Side-chain replacements in a minibinder against a Nitrosomonas protein

The starting design was a 66-residue minibinder modelled against a large polyvalent protein associated domain-containing protein from Nitrosomonas, of which the sequence shown may be a single domain.

Target: MEKKLSPHAAAAQAIRSELKKLGVKAKVTSERFSMGNAVTVYLEDINPAMMEAIKEITSKYQFGTFRAMEDYYDMNNVIHDIPQVKYVHVSNRPSAAMKDKISQALMATKYPGFDTAQPWEVSELVHNYFRNEQFWKEHLAA

Starting design: QSLAEKLFDLLMYIIKYLYNKYDYYQDPLLDLFNFVKYVFSGGDIETYTYSDFDGDDDADADDDDQ

This is the structural model for those sequences.
């Protein structure tokens, strides 16, 4: 028995389809609740250049933005031909293997303070360089 | 837009701003993002998930049927 997709499920399916065309593996969760709807995209080990392309794609599916100074949600990106939601969020996380690879690269290049850093400082450095395009080109190129 | 909706939207804006600014704290901020949605909905959330990571195919179910 086939069902019509809700706007939030349709937007998630559309986003997943576009990411598949780029060869990007993703977990896409959509939700409807009393205050609106949302799509959250979970990515792993995506390089910074590809992240920019993904954000450009996913931003089409959010129909507005909250105007904090004016205290209202502004529907400033309505596109009637595609399914859209109130909130789109994209998360890109390093896997355990990627964290190890970044840590080894930082150790091998003797980055200042790395060998004396506390666990949380190491974690911060790893996450910062995970988002660094030049570091990816030099040490993480696939 | 009700007062509750304005507060929800402001909280979502603040969390997203912090998420984009602080790389180290992204995991707890994502959890907070989800928690705020849960609290303001009274736990009444329709969820639909597609995942390429665990071998599952598309999930087509939608609780929002007429």
């Amino acid at each position: 028995m086939e069902k019509k997709l809700s706007p939030h499920a349709a937007a998630a399916q559309a986003i997943r389809s576009e990411l598949k065309k780029l060869g990007v593996k993703a977990k896409v969760t959509s939700e409807r609740f009393s205050m609106g709807n949302a799509v959250t995209v979970y990515l792993e080990d995506i390089n910074p250049a590809m992240m920019e392309a993904i954000k450009e794609i996913t931003s089409k599916y959010q129909f507005g933005t909250f105007r904090a100074m004016e205290d209202y949600y502004d529907m400033n990106n309505v596109i009637h031909d595609i399914p859209q939601v109130k909130y789109v969020h994209v998360s890109n996380r390093p896997s355990a293997a990627m964290k190890d690879k970044i840590s080894q690269a930082l150790m091998a290049t003797k980055y200042p303070g790395f060998d004396t850093a506390q666990p949380w400082e190491v974690s911060e450095l790893v996450h910062n360089y995970f988002r660094n395009e030049q570091f990816w080109k030099e040490h993480l190129a696939a | 837009q009700s007062l509750a909706e304005k507060l929800f939207d402001l909280l979502m804006y603040i969390i997203k701003y912090l998420y984009n600014k602080y790389d180290y704290y992204q995991d707890p901020l994502l959890d907070l993002f989800n928690f705020v949605k849960y609290v303001f909905s009274g736990g009444d959330i329709e969820t639909y998930t597609y995942s390429d990571f665990d071998g599952d195919d598309d999930a087509d179910a939608d609780d929002d049927d007429q």

The binder's first helix lay against target F33, M35, F66 and Y87, and its second crossed the target's sheet near Y42 and H89. The loop between them reached target S123, E124 and R131. A binder strand, E46 to Y50, paired through its backbone with target V28, S30 and R32, and led into an acidic tail.

All structures and outcomes here were computed, and experiments might show different effects on binding. Each variant was compared with the parent sequence, meaning the best design up to that point.

The first variant combined A4->L, E5->M and M12->L in the first helix. Binder A4 had grazed target M35, E5 had rested against it, and M12 had contacted target Y87. The variant scored level with the parent sequence and was set aside. L4 reached M35 more fully, while M5 and L12 kept the existing partners, so the added hydrophobicity brought no evident net benefit.

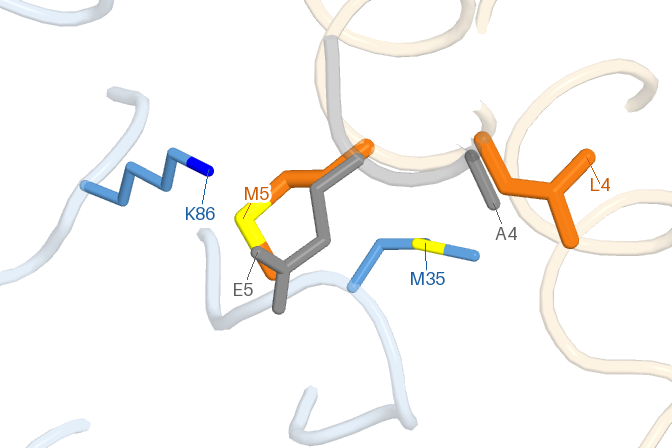
Binder E5->M and A4->L near target M35 and K86, with old side chains gray, new ones orange and target residues blue. These views use one predicted model apiece and draw its polar contacts as dashes; the text follows the consensus of the predictions, so the two can differ.

D23->E lengthened a binder loop residue that formed a salt bridge with target R131. Predicted affinity was essentially unchanged, and aspartate stayed. The glutamate made the same bridge and found no further partner in this model.

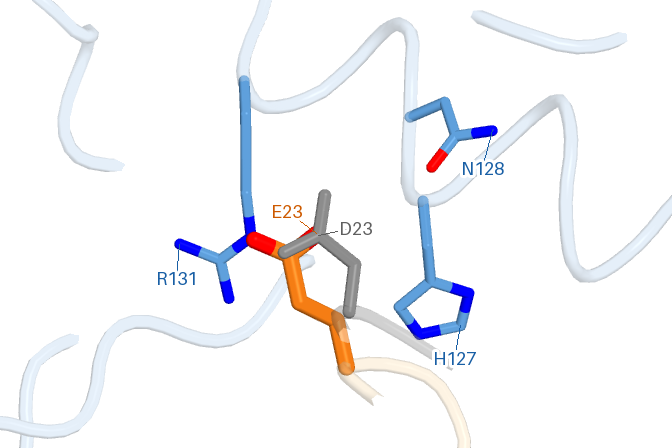
Binder D23->E with target H127, N128 and R131.

Q66->N shortened the binder's last residue, which had no lasting contact with the target. There was neither a predicted gain nor a loss, and the replacement was not kept. Asparagine likewise made no stable contact.

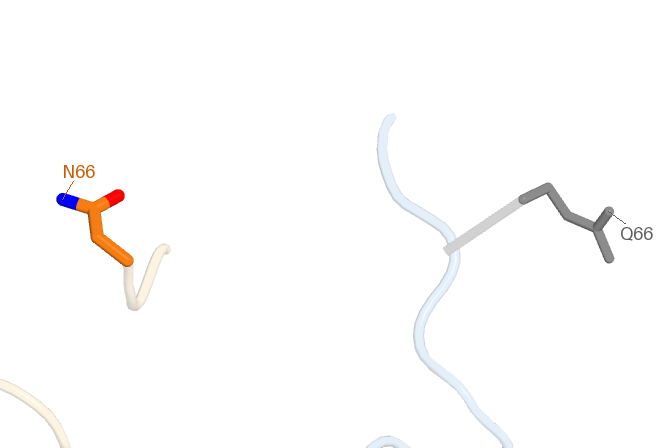
Binder Q66->N, with the old binder overlaid on the new pose and no target residue near enough to draw.

K37->A and T47->R were made together. Binder K37, in the second helix, had bridged to target E31 and touched target F33, while T47, on the strand, had also lain against E31. The pair scored above the parent sequence and was carried forward. R47 took over the salt bridge, A37 still touched target F33, and binder K16 and L30 gained contact with target H89. Supplying the charge from the strand may have let the helix settle more closely, although neither replacement was tested alone.

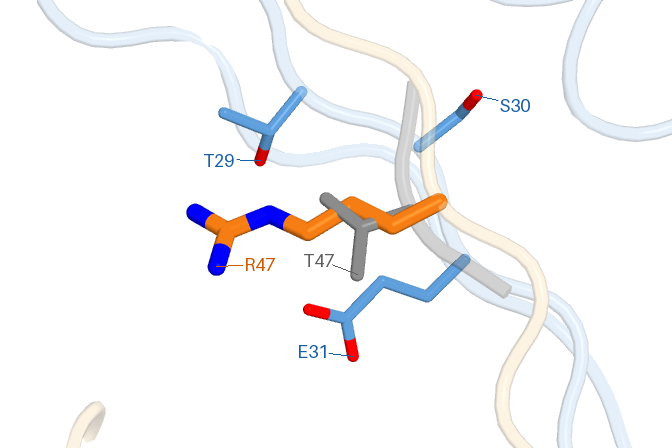
Binder T47->R with target T29, S30 and E31.

Just beyond the strand, S51->Q replaced a binder serine that rested against target K27. The two sequences scored about the same, so serine remained. Glutamine preserved that contact, while neighbouring binder D52 lost its backbone pairing with target A26.

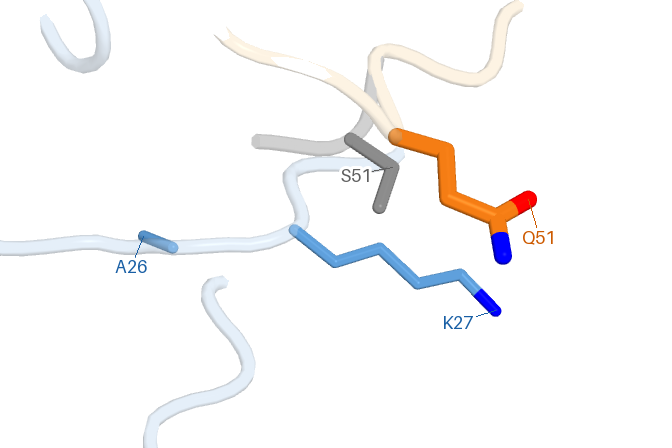
Binder S51->Q with target A26 and K27.

A37->W put an indole ring where the binder's alanine touched target F33. This replacement was expected to reduce affinity and was dropped. The complex could not be modelled with confidence, so no new contacts could be assigned, but crowding between helix and sheet was a plausible cause.

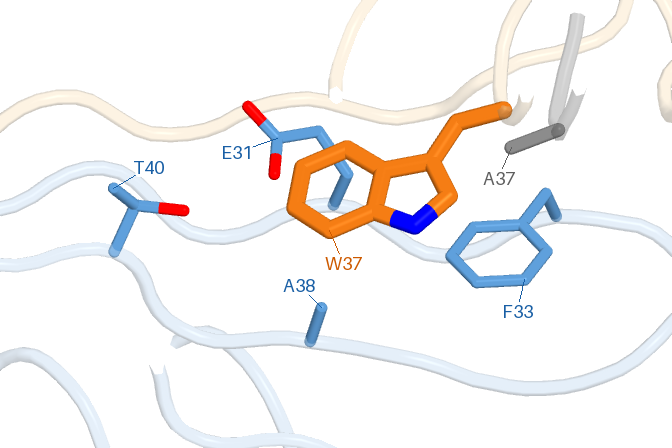
Binder A37->W with target E31, F33, A38 and T40.

A37->L tested leucine at the same spot beside target F33. It scored below the parent sequence, and alanine was retained. Again no reliable binding arrangement emerged. Since the original flexible lysine had been accommodated, the difficulty may have been branched or ring-shaped bulk more than length.

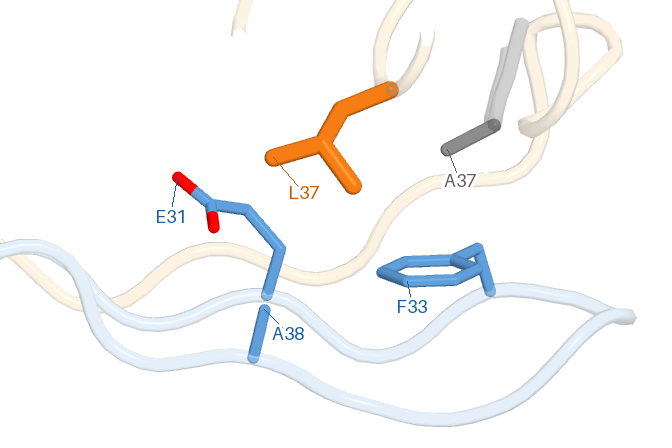
Binder A37->L with target E31, F33 and A38.

D23->E was then made in the sequence carrying A37 and R47, where the aspartate still paired with target R131. The result was a predicted gain, and E23 entered the parent sequence. This time the glutamate bridged to target K55 as well as R131. Its extra reach probably helped, though the earlier neutral result suggested that the benefit depended on the surrounding design.

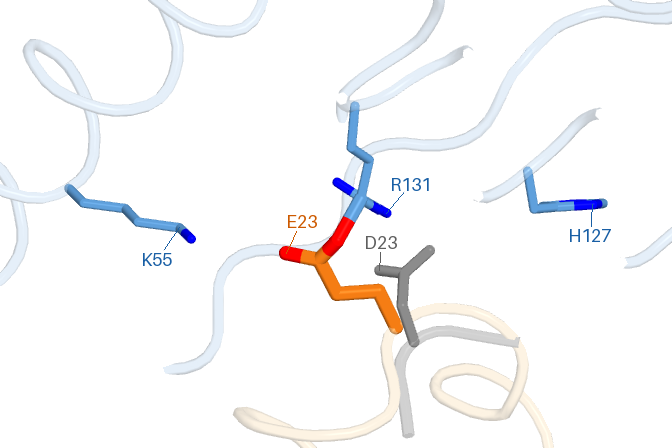
Binder D23->E with target K55, H127 and R131.

A4->K changed the first-helix alanine that only brushed target M35. Lysine was expected to enhance affinity and was adopted. It lay against M35, presumably through its aliphatic stem, and binder Y48, S51 and F53 gained distant contacts. Leucine had also reached M35 in the first variant without a net gain, so that contact alone did not clearly explain the result.

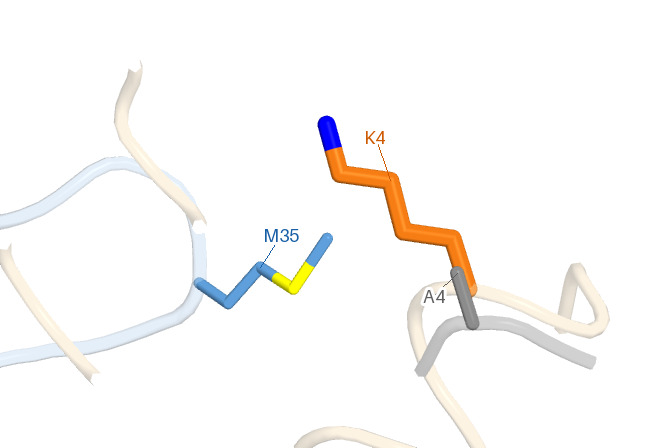
Binder A4->K with target M35.

The next variant paired L10->K with F33->H. Binder L10 had touched target F66, and binder F33 had nestled among target F33, A38, Y87 and H89. No net change in affinity was predicted, and the pair was not taken up. K10 formed a salt bridge with target D71. H33 hydrogen-bonded to target E31 but kept only Y87 of the former partners, so new polar contacts may have been offset by lost packing.

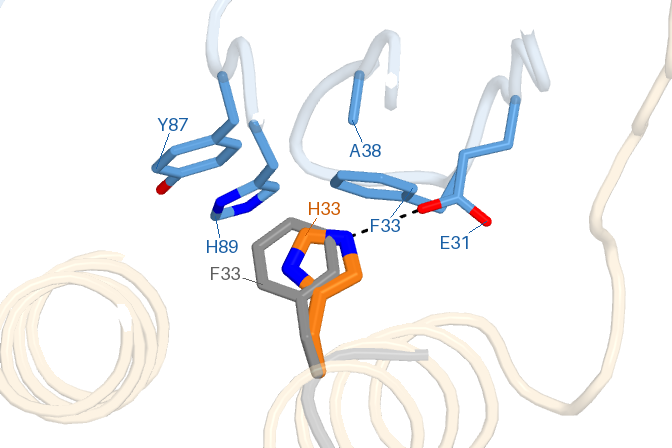
Binder F33->H with target E31, F33, A38, Y87 and H89.

Y24->K replaced a binder loop tyrosine that hydrogen-bonded to target S123 and leaned on target H127. This variant scored on a par with the parent sequence, which kept its tyrosine. Lysine exchanged those contacts for a salt bridge with target E124, apparently an even trade.

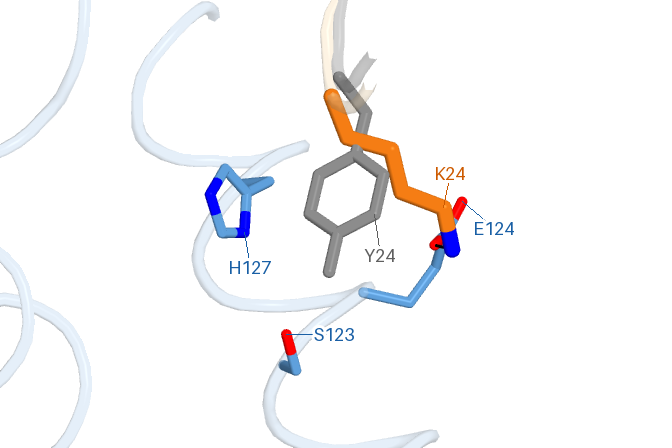
Binder Y24->K with target S123, E124 and H127.

Q66->N was revisited, with the binder's terminal glutamine now just skimming target K3. Expected affinity stayed much the same, and glutamine was left in place. Asparagine held no persistent contact, consistent with a tail end that contributed little.

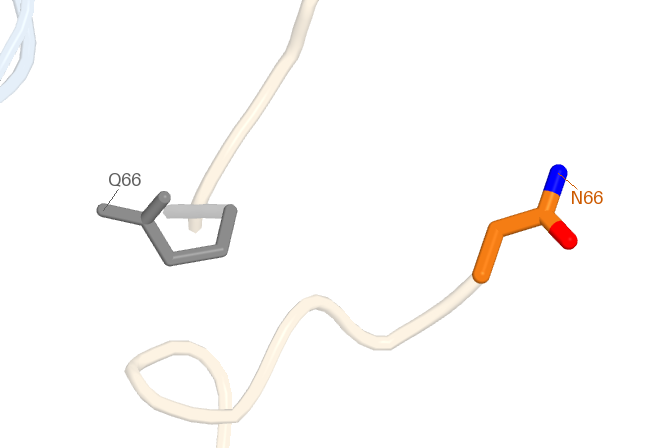
Binder Q66->N, with the old binder superposed on the new pose and no target residue within drawing range.

D52->E extended a binder aspartate that touched target K25 and hydrogen-bonded to the backbone of target A26 through both main chain and side chain. A predicted loss followed, and the replacement was discarded. Glutamate kept only the main-chain bond, and binder S51 and F53 lost contacts with target K27 and K25, respectively. The longer side chain may have unsettled this stretch of loop.

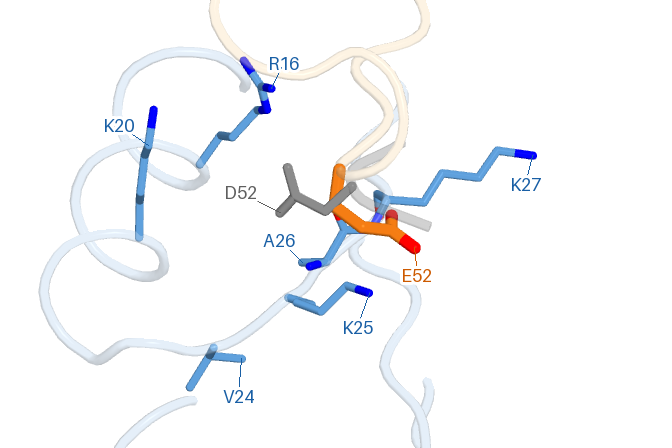
Binder D52->E with target R16, K20, K25, A26 and K27.

S51->Q was tried in the current parent sequence, where the serine still contacted target K27. Here it scored below the parent sequence and was not kept. Glutamine made only glancing contact with target A26 and K27, and binder F53 came away from A26. In both backgrounds a neighbour had loosened, suggesting that the larger residue fitted this loop awkwardly.

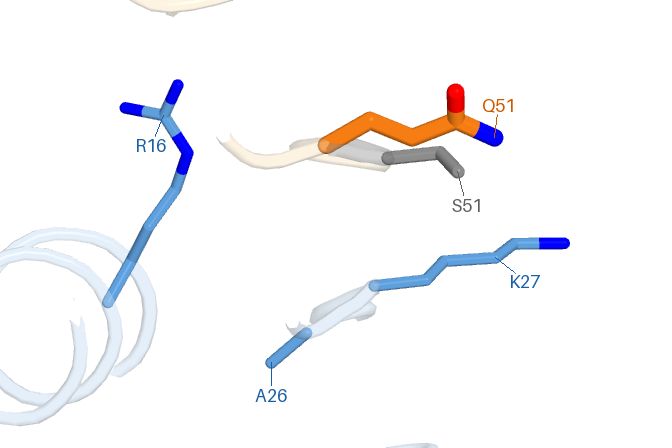
Binder S51->Q with target R16, A26 and K27.

L10->K was made alone, removing the binder leucine beside target F66. The variant scored above the parent sequence and took its place. Lysine again bridged to target D71, a charge that leucine could not use. Because the same parent sequence had gained nothing when F33->H was included, the histidine had probably cancelled this benefit.

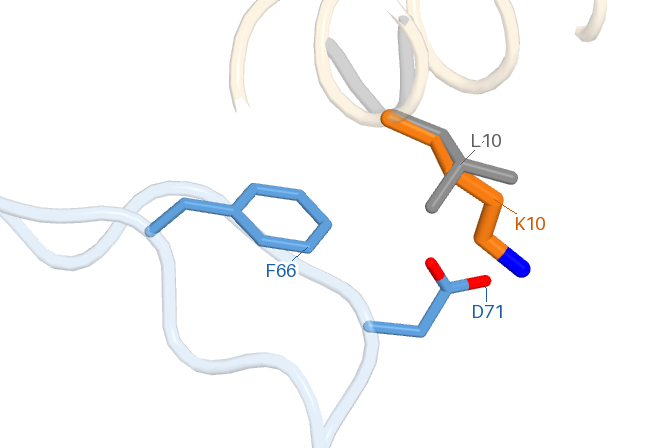
Binder L10->K with target F66 and D71.

N34->R, D52->P and F53->D were introduced together. Binder N34 had scarcely reached target E31. D52 had bonded to target A26 and, in this model, bridged to target R16, while F53 had covered target K25, A26, K27 and E44. The combination gave a predicted gain and was retained. R34 formed a salt bridge with E31 and hydrogen bonds with target T29 and Y42. P52 lay along K25 to K27 without the aspartate's hydrogen bonds, and D53 had little contact. The arginine network and a stiffer loop were both plausible contributors, but their effects were not separated.

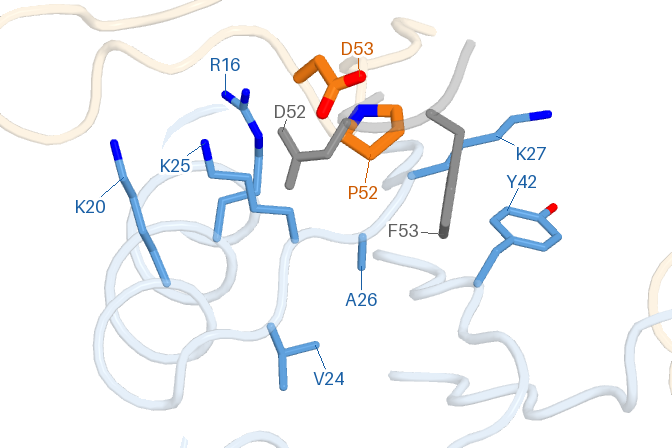
Binder D52->P and F53->D with target R16, K20, K25, A26 and K27.

This last variant was the best overall and scored far above the starting design, with a confidently modelled interface. It carried A4->K, L10->K, D23->E, N34->R, K37->A, T47->R, D52->P and F53->D.

Final design: QSLKEKLFDKLMYIIKYLYNKYEYYQDPLLDLFRFVAYVFSGGDIERYTYSPDDGDDDADADDDDQ

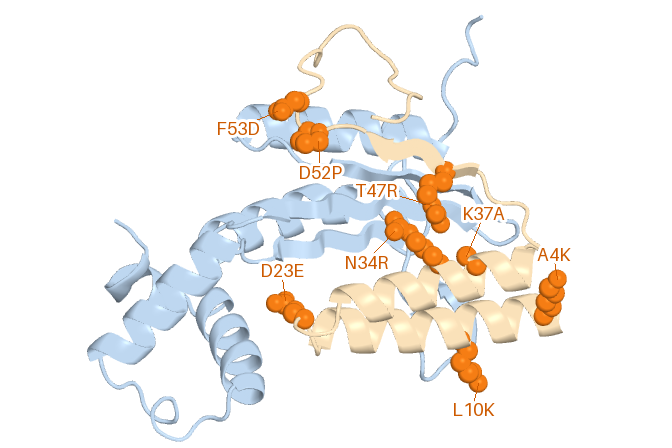
The whole final complex, with the target pale blue, the binder pale orange and side chains that differ from the start as orange spheres.

Overall, the predictions favored a binder that kept its strand, positions 46 to 50, paired with target V28 to R32, and that covered target F33, M35, F66, Y87 and H89 with aromatic or aliphatic side chains. Binder F8, M12, Y13, L30, F33 and F40 supplied that cover, though most were never varied. Around it, the favored designs used long charged residues: lysine at binder position 10 for target D71, glutamate at 23 for target K55 and R131, and arginines at 34 and 47 for target E31, each arginine supported only in combination. Lysine was also preferred to alanine at binder position 4, alanine suited 37, and proline was accommodated at 52. The predictions argued against leucine or tryptophan at 37, glutamine at 51, glutamate at 52 and probably histidine at 33, while shortening the terminal side chain offered nothing.